User: The target is a flagellar FlbD family protein.

Target sequence: MIEVTRLNGNPMLLNSDLVKTAEASPDTMVTLITGEKLIVKETCAEILERVLDYRAKLLSAVARRLPPGVNLERVVSLISLQNPEGPDKVDPPSSRRSDSR

Starting minibinder: GNYDDDNNPPLTPRARRQIDKNINITEAIIKAIEKHMSGKKARRAVRVLKRLRRILRDLKAKKGSIFAALRAFGAGVRELFRIL

Backbone model:
Amino acid sequence: MIEVTRLNGNPMLLNSDLVKTAEASPDTMVTLITGEKLIVKETCAEILERVLDYRAKLLSAVARRLPPGVNLERVVSLISLQNPEGPDKVDPPSSRRSDSR
Amino acid sequence: GNYDDDNNPPLTPRARRQIDKNINITEAIIKAIEKHMSGKKARRAVRVLKRLRRILRDLKAKKGSIFAALRAFGAGVRELFRIL
Repeated sequence: MIEVTRLNGNPMLLNSDLVKTAEASPDTMVTLITGEKLIVKETCAEILERVLDYRAKLLSAVARRLPPGVNLERVVSLISLQNPEGPDKVDPPSSRRSDSR
Repeated sequence: GNYDDDNNPPLTPRARRQIDKNINITEAIIKAIEKHMSGKKARRAVRVLKRLRRILRDLKAKKGSIFAALRAFGAGVRELFRIL
């Protein structure tokens, strides 16, 4: 689920598994696999970024289901460098922490 | 081809970083499973994860429909939760 905002300002949760297409014109029209159409404030690029961010969170949760002692520290470091929790945020300088240690 | 058709949004630098992040996470999970797990669940999980990695690489290369790829990715992640 990702949060989107209708043009009237009303927020809604969108199941990104239902998205068939998103078209910029000049509003973003999201067509669902059901045929339903939504117009939202987010750009196609913003929708894509939010879906990818949500997928990264889910993959991280999969990694946490692996047995204890599995060395995933490198993956966690890489996630932190990309600033995964903030939609629309520009990443801070990547010098905060090195993942190459 | 599907190099950058009308239905695909442009890949911003942030979207590209998120795709790379998802690839890196997927690869790390594959390596962890192959190193530390065995049996049918491990093989099924790795097969799904390799499919997810392919979807992400094609997405980064702008091959095919972005939202079709994202739906297939979502289905694969849900399958992983059922396996693991």

Model: All structures and outcomes discussed here are computed predictions, plausible but not confirmed by measurement.

User: In what direction, if any, would the binder substitutions R17K and K21I together move binding?

Model: Predicted binding stays put. Position 17 has no steady target contact with either side chain, while I21 keeps the lysine's contact with target Q82 and adds L81. The starting design remains the running best.

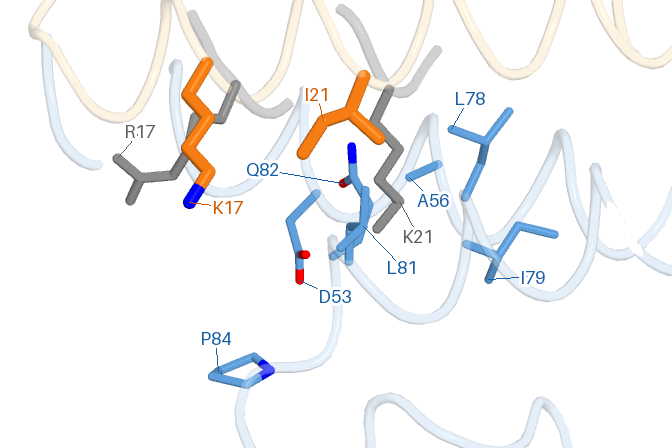
The K21I and R17K variant near target L81 and Q82, with old side chains gray, new ones orange and target residues blue. These views use one predicted model apiece and draw its polar contacts as dashes; the description keeps to bonds found in a majority of the models.

User: Is binding preserved in the F81S variant?

Model: Yes, it is predicted to be essentially preserved. In helix 3, F81 lies against target A61, V62 and R65. Serine instead hydrogen bonds to R65, which may offset the lost packing. F81 stays.

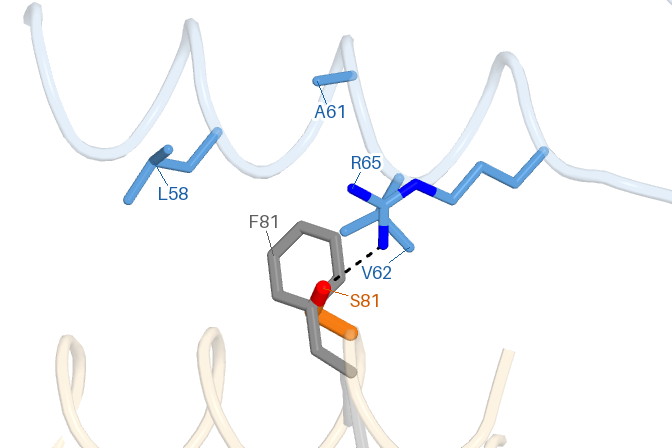
F81S beside target A61, V62 and R65.

User: Following L84R, how does the binder compare with the running best?

Model: It is predicted to bind worse, so L84 stays. This terminal leucine rests on target L66. Arginine gives up that contact and puts a positive charge near target R65, probably causing repulsion.

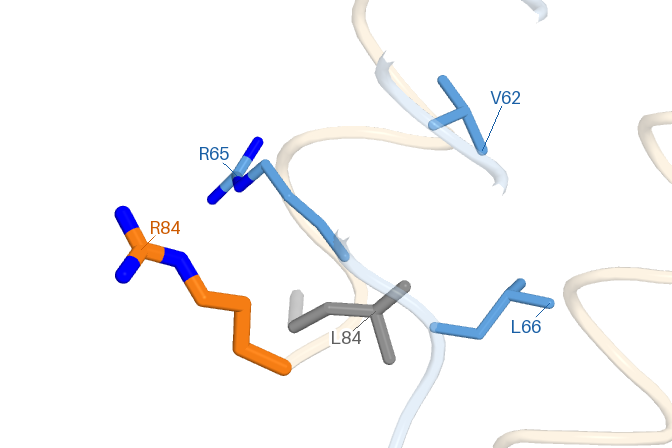
L84R with target V62, R65 and L66.

User: Does F73Y render the binder less effective?

Model: No, it is modelled as about equally effective, and is not kept. In helix 3, F73 touches target R55 and L59, while tyrosine retains only R55, suggesting that its L59 contact is dispensable.

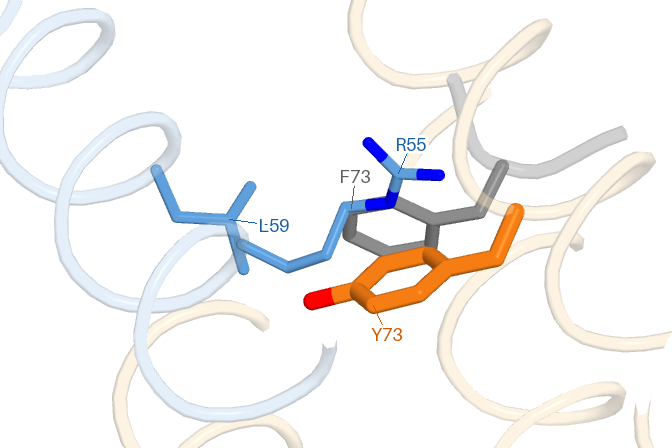
F73Y next to target R55 and L59.

User: Which way, if any, would V77W move binding?

Model: Sharply downward, by prediction, so it is dropped. V77, in helix 3, sits against target L58. Tryptophan may be too bulky here, but the variant has no reliably modelled placement from which to read contacts.

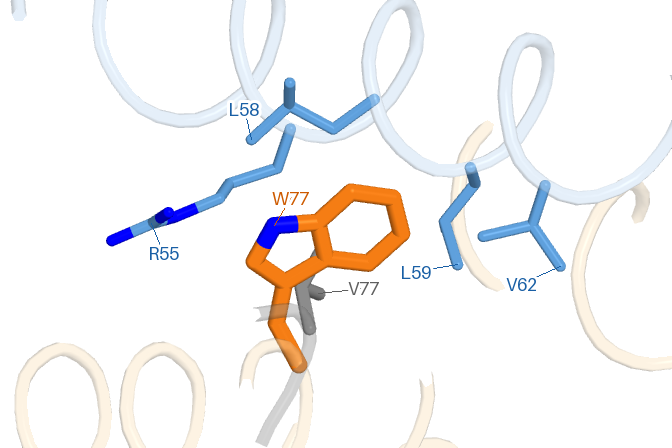
V77W with target R55, L58, L59 and V62.

User: Does the A75R variant preserve binding?

Model: Yes, computed binding is essentially unchanged. Neither side chain at this helix 3 position steadily engages the target, and A75 stays.

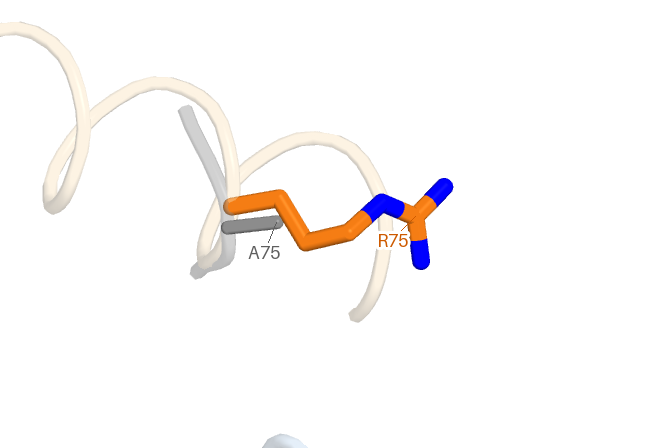
A75R, with no target residue close enough to draw.

User: How does L11M compare with the running best?

Model: It is expected to bind comparably. Leucine and methionine in this loop both just graze target L48. New contacts elsewhere, including binder A15 with target L48, bring no clear gain, so L11 stays.

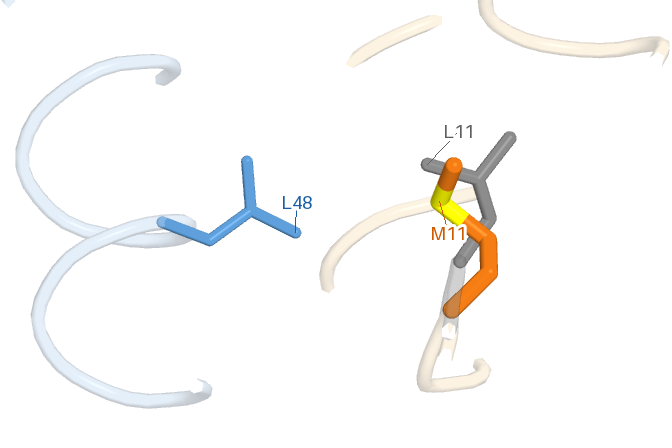
L11M near target L48.

User: Does I66V make the binder less effective?

Model: No, it is predicted to do about as well. In helix 3, I66 packs against target L48, which the shorter valine scarcely reaches, apparently at little cost. The running best is unchanged.

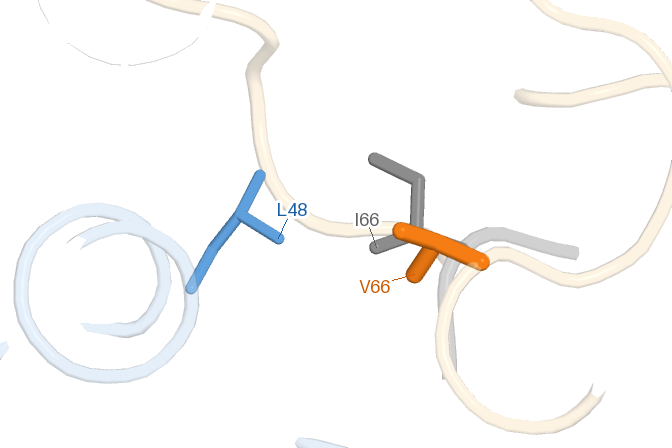
I66V beside target L48.

User: In what direction would P9I with V77I move binding?

Model: Upward, in the prediction, and both enter the running best. Loop position 9 touches target C44 before and after. I77 keeps valine's contact with target L58 and extends to R55 and L59, while binder H36 gains target N71. Fuller packing against the target helix may help, though this variant cannot separate the two substitutions.

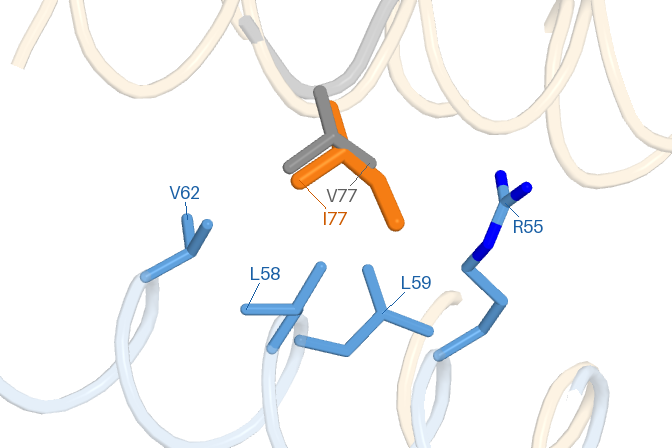
V77I among target R55, L58, L59 and V62.

User: Is binding preserved with H36W?

Model: Yes, modelled binding is about the same. In helix 1, either ring meets target V70 and N71, so the larger one finds no new partner. H36 stays.

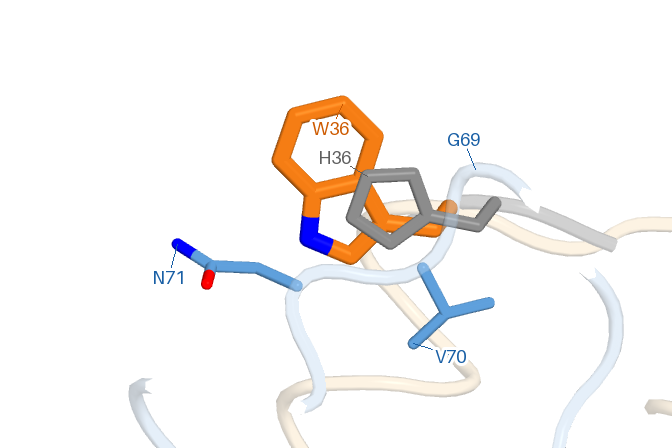
H36W by target G69, V70 and N71.

User: Following L80F, how does the binder compare with the running best?

Model: It is predicted to bind far worse, so L80 stays. Both side chains touch target V62 from helix 3. Elsewhere, binder H36 loses target N71 and binder I25 gains target I79. These shifts do not explain so large a drop, though the rigid ring may fit poorly.

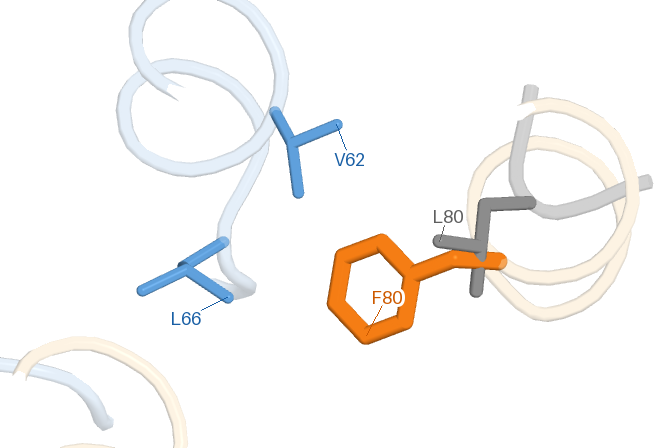
L80F with target V62 and L66.

User: Does Q18L render the binder less effective?

Model: No, it is predicted to be more effective, and joins the running best. In helix 1, Q18 hydrogen bonds to the backbone of target E49 and touches E49 and L52. Leucine loses that bond but spans E49, L52 and D53. A nonpolar side chain plausibly suits L52 and the carbon portions of its acidic neighbours.

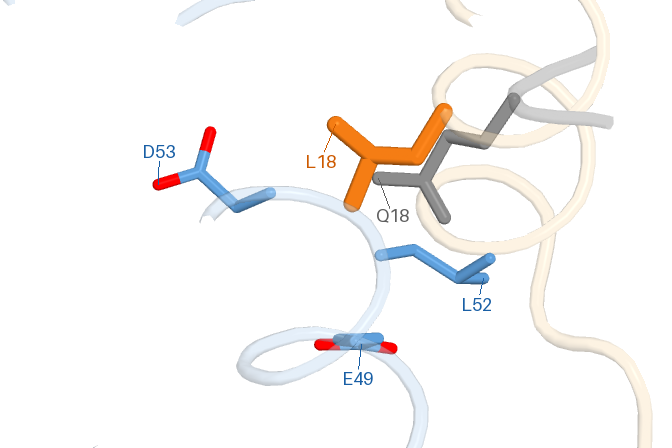
Q18L against target E49, L52 and D53.

User: Which way, if any, would D5N shift binding?

Model: Neither way, as computed. This loop residue lacks a lasting target contact with or without its charge, and D5 stays.

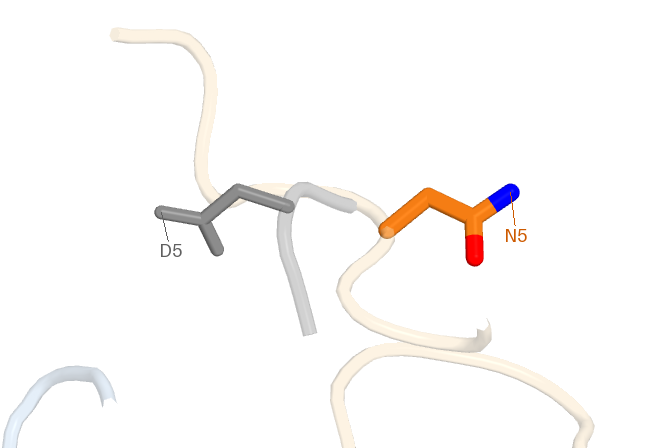
D5N with the old binder overlaid on the new pose and no target residue near enough to draw.

User: Is binding preserved in the R78K variant?

Model: Yes, it is expected to hold. R78, in helix 3, forms a salt bridge with target D17, whereas lysine only brushes it. The bridge therefore seems nonessential, although R78 stays.

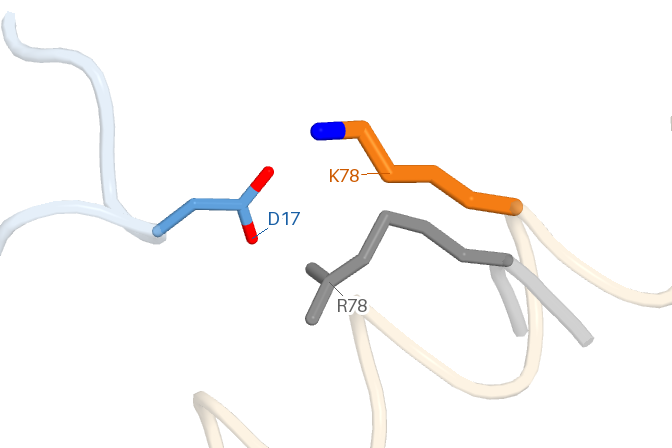
R78K near target D17.

User: How does reverting position 9, with I9P, compare with the running best?

Model: It is predicted to bind comparably. I9 touches target C44, while proline now has no steady contact. This suggests that V77I supplies the gain of the earlier pair. The running best keeps I9.

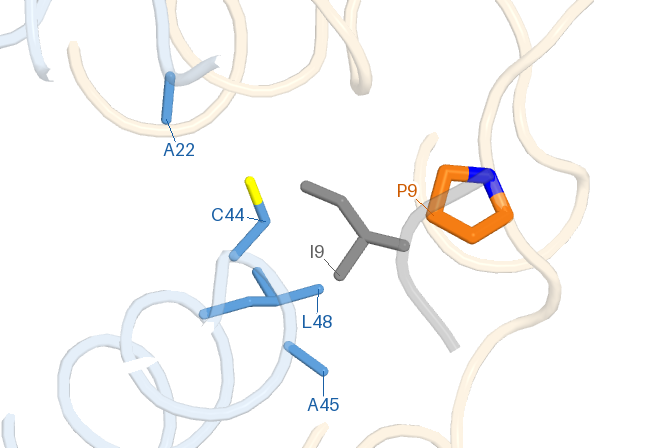
I9P with target A22, C44, A45 and L48.

User: Does I29T leave the binder less effective?

Model: No, its modelled binding is similar. In helix 1, I29 rests on target A63, and the smaller, more polar threonine hardly reaches it. That contact appears to matter little, and I29 stays.

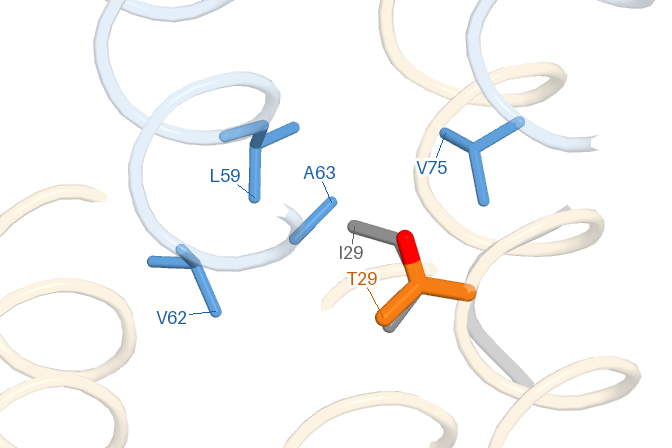
I29T among target L59, V62, A63 and V75.

User: In what direction would R17K with N22H move binding?

Model: Steeply downward, by prediction, and neither is kept. Position 17 still has no steady target contact. In helix 1, N22 hydrogen bonds to the backbone of target L52 and A56 and touches A56 and L59. Histidine keeps all this and adds packing with L52 and R55.

Elsewhere, binder R14 gains a salt bridge to target D53, but binder K21 and I25 lose target A56, and binder I77 loses target R55. The ring may disturb neighbouring packing, though neither substitution is tested alone.

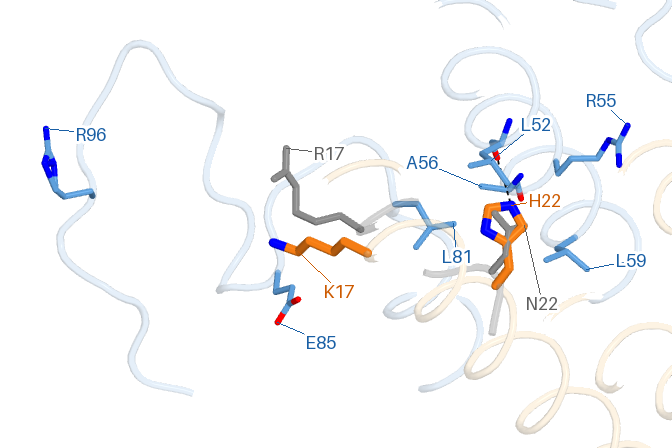
The N22H and R17K variant with target L52, R55, A56 and L59.

User: Is binding preserved with F73Q?

Model: Preserved and improved, in the prediction, making this the running best. Phenylalanine touches target R55 and L59. Glutamine gives up L59 but both packs against R55 and hydrogen bonds to it. Elsewhere, binder N22 and I29 gain target R55 and V62 respectively, while binder I25 and F67 lose target I79 and T21. A flexible amide may suit the arginine better than either aromatic ring, since tyrosine makes no such bond.

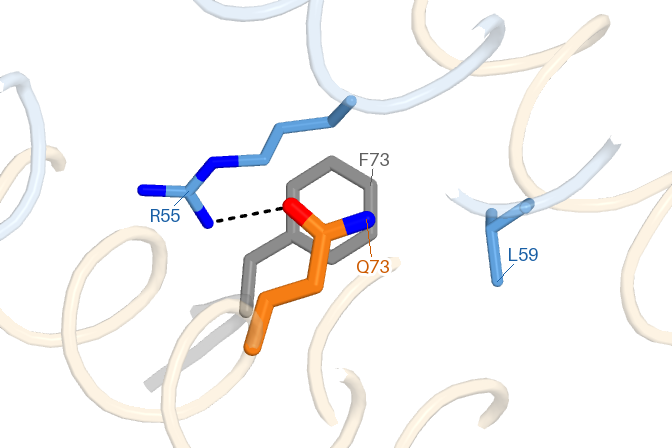
F73Q beside target R55 and L59.

User: Which design is best overall?

Model: The one carrying P9I, Q18L, F73Q and V77I. It is predicted to bind far better than the start, with a confidently modelled interface.

Final sequence: GNYDDDNNIPLTPRARRLIDKNINITEAIIKAIEKHMSGKKARRAVRVLKRLRRILRDLKAKKGSIFAALRAQGAGIRELFRIL

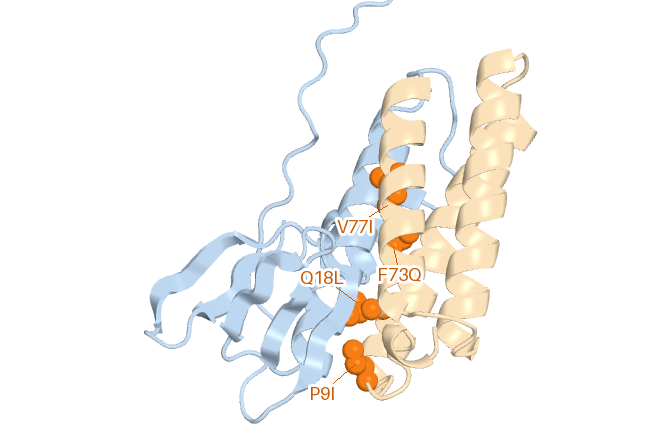
The whole final complex, with the target pale blue, the binder pale orange and side chains that differ from the start as orange spheres.

User: What does this target want from a binder?

Model: The predictions favor two binder helices covering the largely nonpolar stretch from target L48 to L66. From helix 1, L18 and I19 meet target L52, I25 meets A56 and L59, and I33 meets L66. From helix 3, L70 meets target V51, I77 meets R55, L58 and L59, and L80 meets V62. Medium-sized aliphatic side chains fare best among those tried at binder positions 18, 77 and 80.

They also favor amides where hydrogen bonds are available: binder Q73 to target R55, and binder N22 to the target backbone. Binder positions 5, 9, 11, 29, 36, 66, 75, 78 and 81 tolerate the substitutions tried.

The predictions argue against large aromatic rings at binder positions 77 and 80, the combination of R17K and N22H, and a positive charge at binder position 84 beside target R65.